# A minibinder interface on the mART core domain of exoenzyme S

An arginine projects from a short helix beside a site built mostly of β-strands, where it can offer hydrogen bonds to a binder's backbone. It belongs to the target, the TR mART core domain of secreted exoenzyme S from Pseudomonas aeruginosa. All structures and binding outcomes described here are computed, not measured.

Target sequence: DGLVKRFGADAEKYLGRQPGGIHSDAEVMALGLYTGIHYADLNRALRQGQELDAGQKLIDQGMSAAFEKSGQAEQVVKTFRGTRGGDAFNAVEEGKVGHDDGYLSTSLNPGVARSFGQGTISTVFGRSGIDVSGISNYKNEKEILYNKETDMRVLLSASDEQGVTRRVLEEAALGE

Starting minibinder: SKKLRKLAKKYRKKLKKSKSGKTRKKYKKLFKKELKILARKVVKYGVSEEDVAQAVMDQFFGD

Backbone model:
Amino acid sequence: DGLVKRFGADAEKYLGRQPGGIHSDAEVMALGLYTGIHYADLNRALRQGQELDAGQKLIDQGMSAAFEKSGQAEQVVKTFRGTRGGDAFNAVEEGKVGHDDGYLSTSLNPGVARSFGQGTISTVFGRSGIDVSGISNYKNEKEILYNKETDMRVLLSASDEQGVTRRVLEEAALGE
Amino acid sequence: SKKLRKLAKKYRKKLKKSKSGKTRKKYKKLFKKELKILARKVVKYGVSEEDVAQAVMDQFFGD
Repeated sequence: DGLVKRFGADAEKYLGRQPGGIHSDAEVMALGLYTGIHYADLNRALRQGQELDAGQKLIDQGMSAAFEKSGQAEQVVKTFRGTRGGDAFNAVEEGKVGHDDGYLSTSLNPGVARSFGQGTISTVFGRSGIDVSGISNYKNEKEILYNKETDMRVLLSASDEQGVTRRVLEEAALGE
Repeated sequence: SKKLRKLAKKYRKKLKKSKSGKTRKKYKKLFKKELKILARKVVKYGVSEEDVAQAVMDQFFGD
């Protein structure tokens, strides 16, 4: 609705990509727009505590609603994430819980995740991720998306002599 | 964790010196075995030491 008014065809192209799914058109369009070009500026704003612009607010609202509906998978899902530098979990001591203020993109394929990261490679064990491969134009990335501010426990963290950090995370809710 | 860092360094060196695929497979299996011992000390909840050890193996060797 608002997403169509703001983004037009760029939003509408994602309609129908999740037929029979539980997500509304607004939620599908928000996820689609995020996986396209909007993830970078949205996450930067969230991570830096900046006010979102009108388009970013619409995407954030649709994504938040999508996560609220998705709930949790019956089984723990293992995914991988690579970043060029550090990430929010650099400040989290092993055994402790922290979160990323932005949305957390992961992949079912460790090779894809490794190709993005010269700084940090992480494994994420969780149940609340959304499989966006049916929506995204980049289906070979096999992306599983986690909501902003999802609490993760750092199980292992180590940096090598070349500065590459390897980390294992689990969604904190798994222990509830 | 200093233990994971030391363990990874140890086996990276052994694999770098290995000349045969058979020897490399042996060292990967030994690395994973030691990773399971380390993982056993940190898992408490919904994931197993096998899951954590394999996750580290996938970070190093996964496709």

The binder has 63 residues, so every higher number below denotes a target residue, including that arginine, R114. Binder helix 1 runs along target residues L156 to D160, while helix 2 and the following loop meet L156, R153 and F125. Helix 3 crosses T123 and F125 and ends near R114 and R166. Each variant is made from, and compared with, the best design so far, called the parent sequence.

## The flanking charges and the end of helix 3

Predicted affinity for the R5K, R12Y, D58L variant goes down. Binder K5 lacks the arginine's hydrogen bond to the target S159 backbone, Y12 gives up the salt bridge to D160, and L58 gives up the one to K78 while still touching F80. Lost charge pairing may contribute, but no edit is isolated.

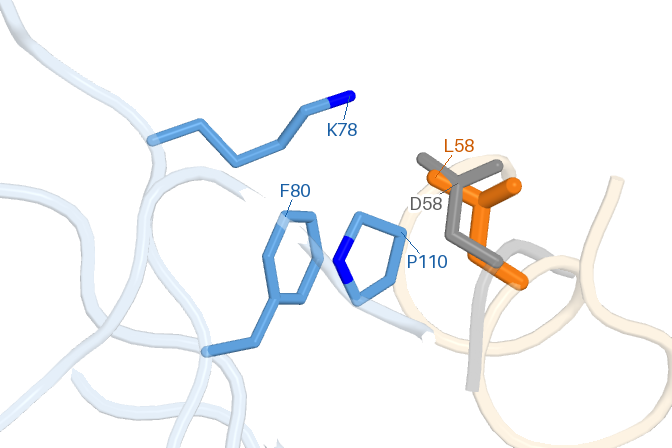
D58L is shown near target K78, F80 and P110, with the old side chain gray, the new one orange and target residues blue. Dashes in these pictures mark polar contacts in a single prediction; a bond that most other predictions lack is treated as absent in the text.

Judged against the parent sequence, the K44R variant's modelled hold on the target is neither firmer nor looser. The edit conserves the charge of this loop residue, and neither side chain makes a lasting contact with the target.

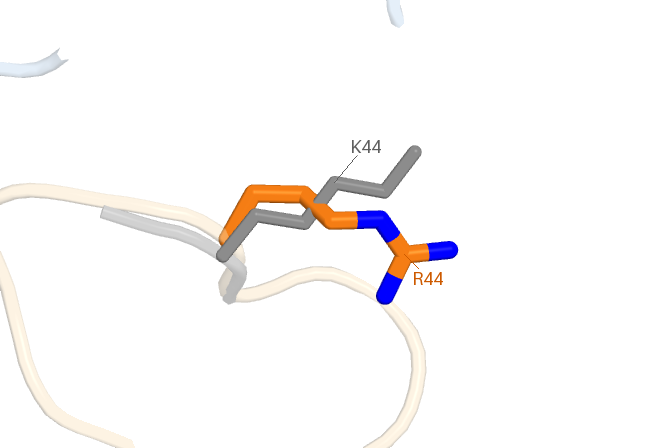
K44R is shown with no target residue close enough to draw.

Binding with V52A, Q59A and F60Y is predicted to worsen greatly. In the parent, these helix 3 residues meet target V168, T123 and R166, respectively, and Q59 also hydrogen-bonds to the R167 backbone. Shortening two of them plausibly undermines the helix's seating, but the variant cannot be placed reliably, so its contacts are unknown.

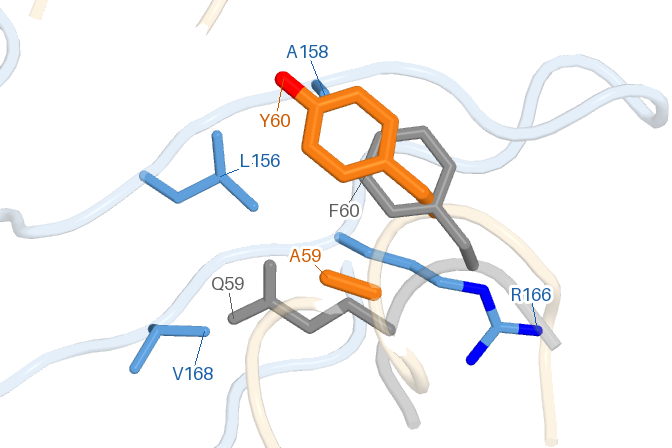
Q59A and F60Y are shown near target L156, A158, R166 and V168, with the old binder laid onto the new pose.

For Y45V with G62Q, the computed reading is a probable loss in affinity. Binder Y45 lies against target R153 and G175, whereas valine only grazes L174 and G175. Q62 rests against R114 but lacks the glycine's backbone hydrogen bond to it. Either edit could be responsible.

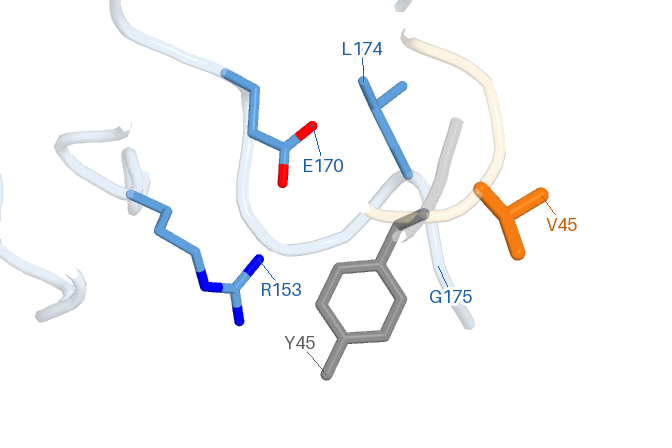
Y45V is shown beside target R153, E170, L174 and G175.

Predicted binding after L4Y, R12H and D58F is tentatively unchanged. Binder Y4 adds target S157 to the leucine's contacts, and F58 stays against F80 and P110, but the salt bridges to D160 and K78 disappear. Those bridges thus seem dispensable in this combination, perhaps because aromatic packing compensates.

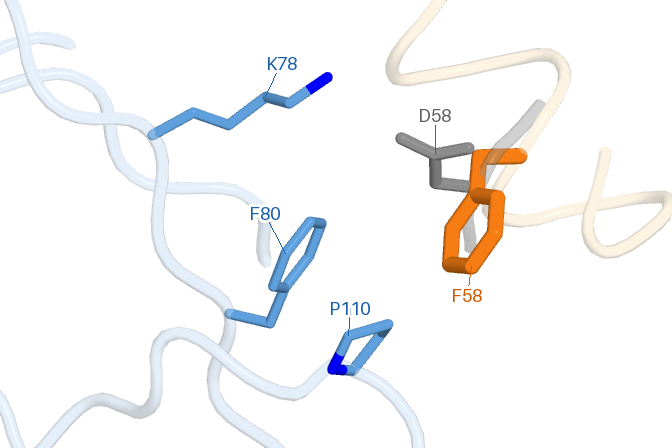
D58F is shown beside target K78, F80 and P110.

## The central strands and their rim

Judged against the parent sequence, the combination of R5H, V47L and Q59V confers greatly diminished predicted binding. The binder shifts, bringing H5 to target E94 and L156, and L47 to V76 and E170 as well as F125. V59 meets L156, R166 and R167 without any of the glutamine's hydrogen bonds. These new contacts accompany a different pose and do not identify which edit causes the loss.

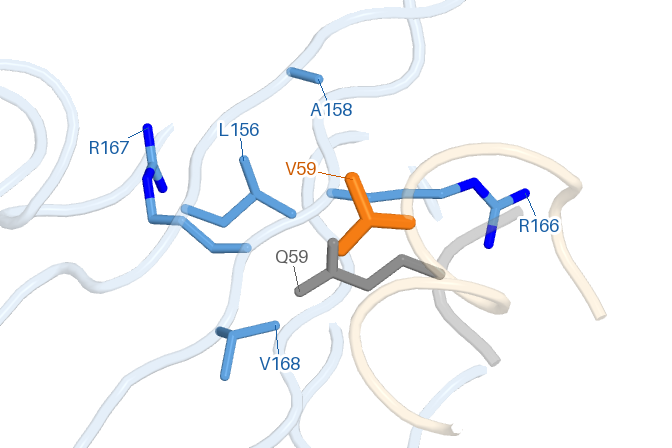
Q59V is shown near target L156, R166, R167 and V168, with the old binder laid onto the new pose.

Predicted affinity for the D58Y variant falls. The tyrosine lies against target P110 and R114 and hydrogen-bonds to the latter, but the K78 salt bridge and F80 contact are gone. Because the edit stands alone, it suggests that the new interactions do not repay what aspartate provides here.

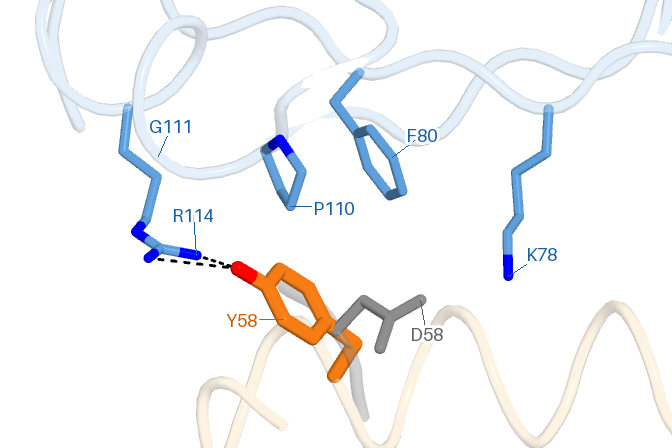
D58Y is shown among target K78, F80, P110, G111 and R114.

Relative to the parent sequence, the modelled hold of the V42W, V47M, G62W variant is far looser. Originally, binder V42 touches target L156, V47 touches F125, and the G62 backbone bonds to R114. All three replacements are larger, so crowding is plausible, although no dependable arrangement emerges to confirm it.

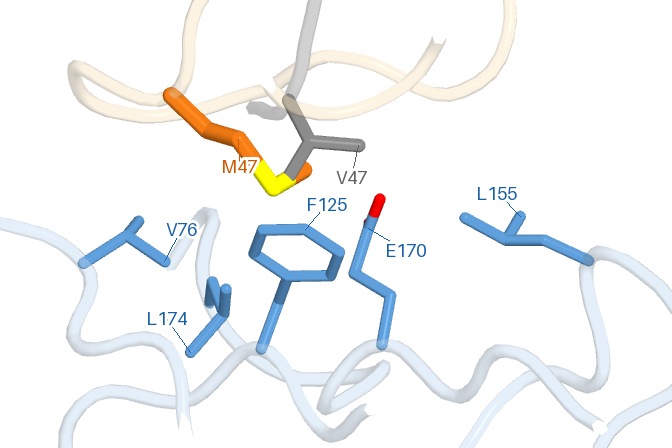
V47M is shown near target V76, F125, L155, E170 and L174.

Binding with D58I and F60Q is expected to worsen. Binder I58 keeps contact with target F80 and P110 but cannot pair with the charge of K78. Q60 stays against R166 and adds a hydrogen bond to it. The missing charge, the missing aromatic ring, or both may outweigh that bond.

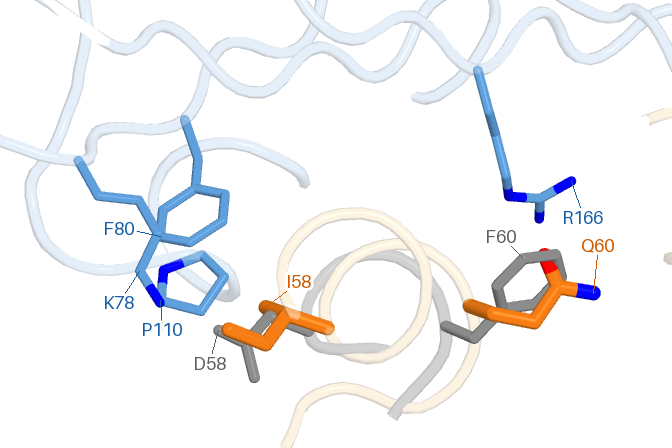
D58I and F60Q are shown with target K78, F80, P110 and R166.

## The surfaces around target T123, R166 and L155

For Q59E with F60Y, the prediction is a probable gain in affinity. Binder E59 keeps the glutamine's hydrogen bonds to target T123 and the R167 backbone, adds one to the T123 backbone, and moves its own backbone bond from R114 to R166. Y60 lies against R166 as phenylalanine does, an arrangement suited to arginine's flat, charged group. The two contributions are not separated here, and both edits enter the parent sequence.

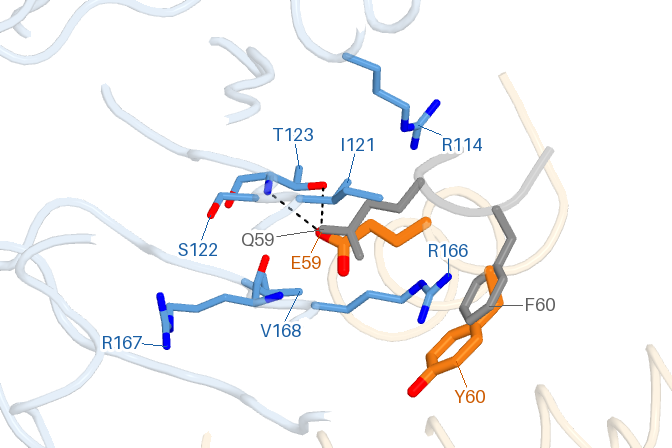
Q59E and F60Y are shown with target R114, I121, T123, R166 and R167.

Computed binding after E59Q is tentatively unchanged. Glutamine loses the bond to the target T123 backbone but preserves the glutamate's other contacts. This variant differs from the starting design only by F60Y, which points to tyrosine as the source of the preceding gain, though its contacts do not explain why. The parent keeps E59.

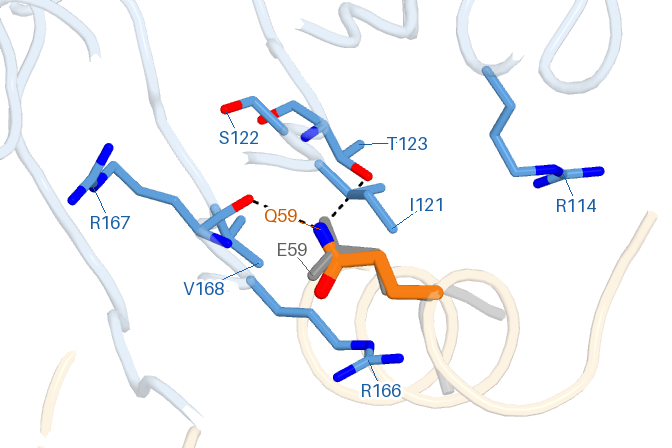
E59Q is shown with target I121, T123, R166 and R167.

Compared with the parent sequence, V42T confers no real change in predicted binding. On helix 2, threonine preserves the valine's current contact with target L155, reaches G95, and hydrogen-bonds to the L155 backbone. The bond may only offset the cost of taking a hydroxyl out of water. The edit is not carried forward.

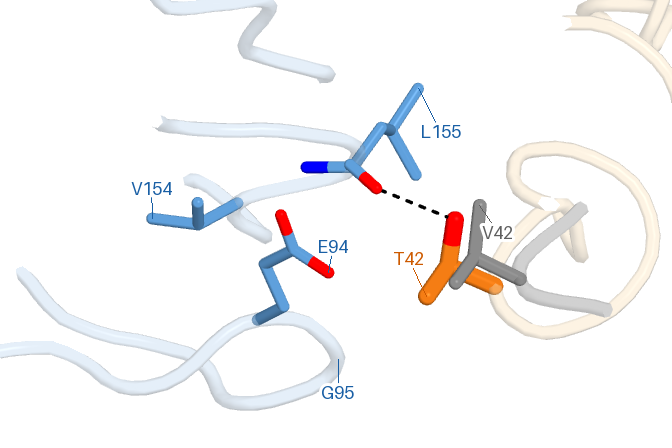
V42T is shown beside target E94, G95, V154 and L155.

Predicted affinity for the E59T variant goes down. Threonine touches target F80, I121 and R166 and hydrogen-bonds to R166, but the bonds to T123 and R167 are lost. A short side chain branched close to the backbone may fit this helical position poorly.

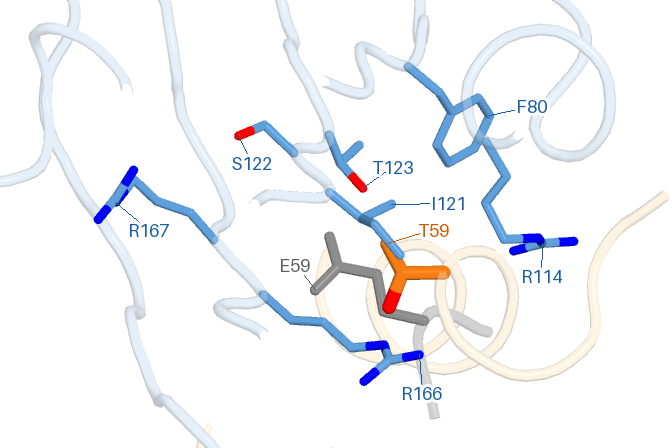
E59T is shown with target F80, I121, T123, R166 and R167.

Judged against the parent sequence, the R5K, K44R variant's computed hold is about as firm. Binder position 5 only brushes target A158 and S159 with either side chain. R44 now reaches E170 and R153, but the nearby positive charge of R153 may cancel any benefit from the added contact.

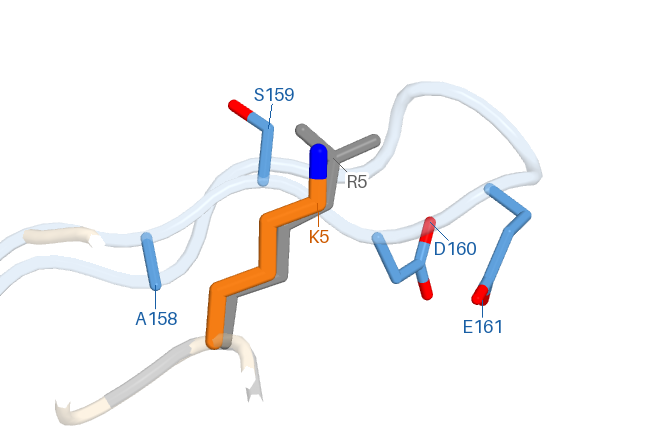
R5K is shown near target A158, S159, D160 and E161.

Binding with E59H and D63N worsens in the prediction. Binder H59 retains hydrogen bonds to target T123 and the R167 backbone and adds contact with S122, but loses the T123 backbone bond. N63, like the aspartate, only skims P110 and R114. Ring bulk or the removal of negative charge near target arginines could matter, but the contacts do not settle this.

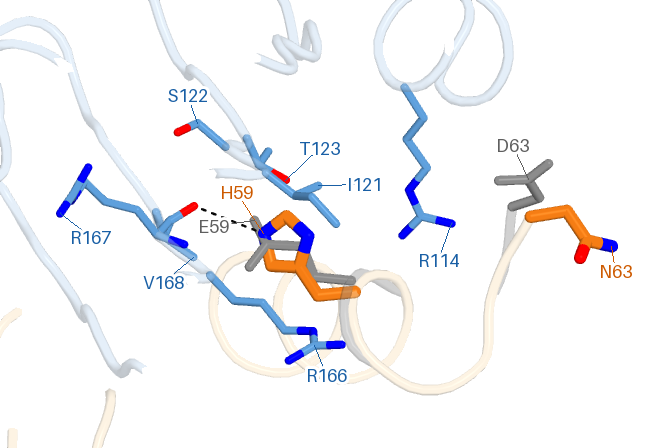
E59H and D63N are shown with target R114, S122, T123, R166 and R167.

## The outer faces, the connecting loop and helix 3

For K14L, K29R and E50D, the predicted result is probably no real difference in affinity. One edit falls on each binder helix, and none of these positions steadily engages the target before or after, consistent with the neutral outcome.

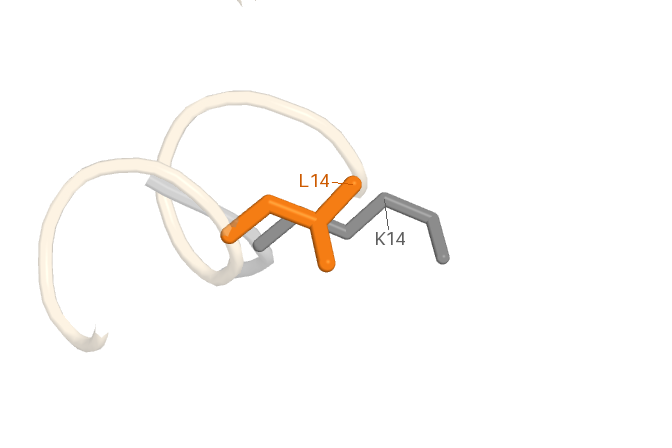
K14L is shown with no target residue near enough to draw.

Predicted binding after V42T, Y45G and E59A is tentatively improved. Binder T42 bonds to the target L155 backbone and touches E94 and G95. G45 gives up the tyrosine's contact with R153, while neighbouring K44 reaches R153 and the V47 backbone bonds to E170. A59 stays against R166 but loses the bonds to T123 and R167. Glycine may let the loop settle differently, although no edit is isolated. All three enter the parent sequence.

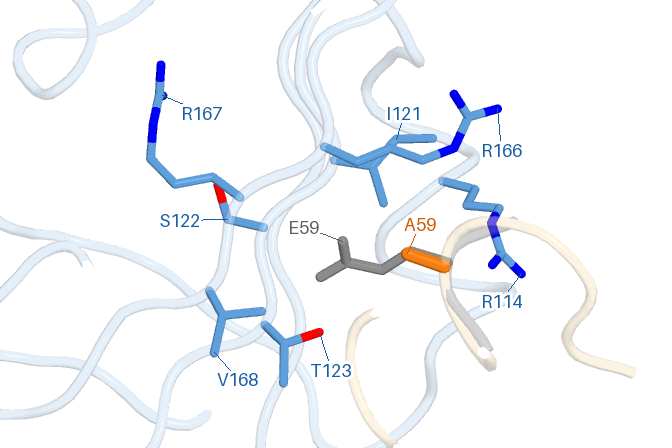
E59A is shown with target I121, T123, R166 and R167.

Judged against this parent sequence, K44E with D51I confers diminished predicted binding. Binder E44 remains against target R153 without forming a salt bridge, and I51 makes fuller contact with F125 than aspartate does. These apparently compatible contacts do not explain the loss, though elsewhere the bridge from binder R12 to target D160 disappears.

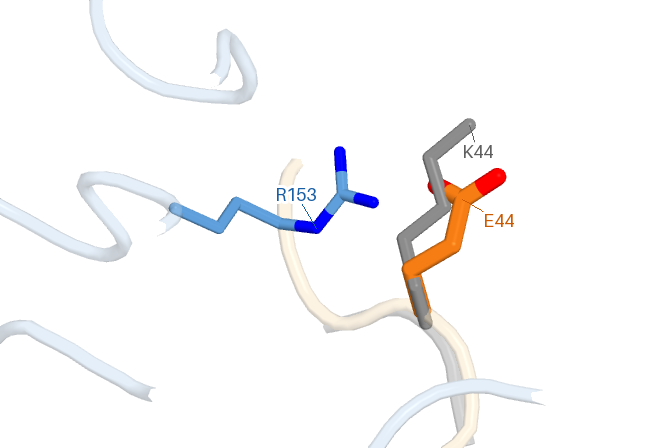
K44E is shown beside target R153.

Predicted affinity for the A59Q variant goes up slightly. Glutamine keeps contact with target R166, without the alanine's backbone bond to it, and restores hydrogen bonds to T123 and the R167 backbone. Its length and amide group appear to give a modest advantage, and the edit is carried forward.

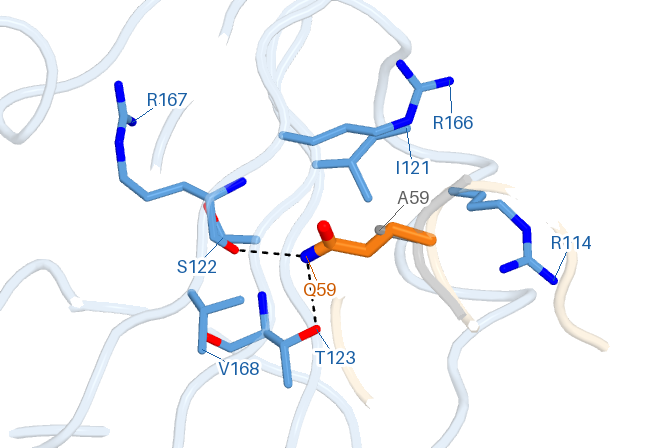
A59Q is shown with target I121, T123, R166 and R167.

## The whole interface

This last variant is the best overall. It differs from the starting design by V42T, Y45G and F60Y, and is predicted to bind far better, with a confidently modelled interface.

Final minibinder: SKKLRKLAKKYRKKLKKSKSGKTRKKYKKLFKKELKILARKTVKGGVSEEDVAQAVMDQYFGD

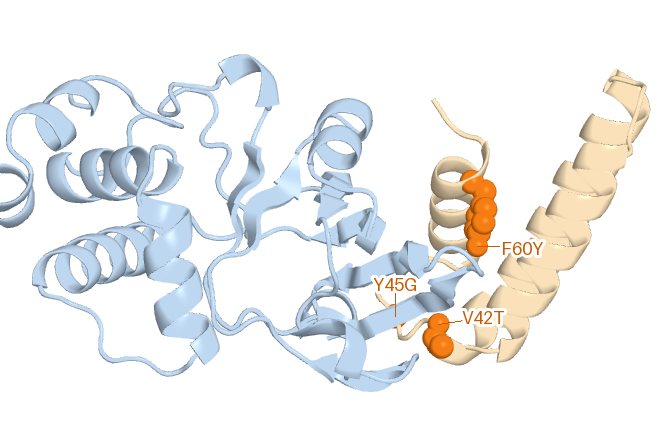
The final complex is shown with the target pale blue, the binder pale orange and side chains that differ from the start as orange spheres.

The predictions favor a binder that covers the target's strands with compact nonpolar side chains. Binder L4, V47, V52, A55 and V56 together cover target F125, L155, L156 and V168, while S1 bonds to E94 and the S157 backbone. Near the connecting loop, the favored combination is threonine at 42, bonded to the target L155 backbone, with glycine at 45; threonine alone shows no predicted gain.

On helix 3, the predictions favor tyrosine at 60 against target R166 and aspartate at 58 paired with K78. Position 59 suits glutamine or glutamate, which reach T123 and the R167 backbone, although alanine costs little in the final setting. Binder R12 pairs with target D160, but its value is never tested alone.

The clearest edits to avoid are tyrosine at 58 and threonine at 59, each of which lowers predicted binding by itself. The predictions also strongly disfavor enlarging positions 42, 47 and 62 together, as well as the combinations that put alanine at both 52 and 59 or valine at 59.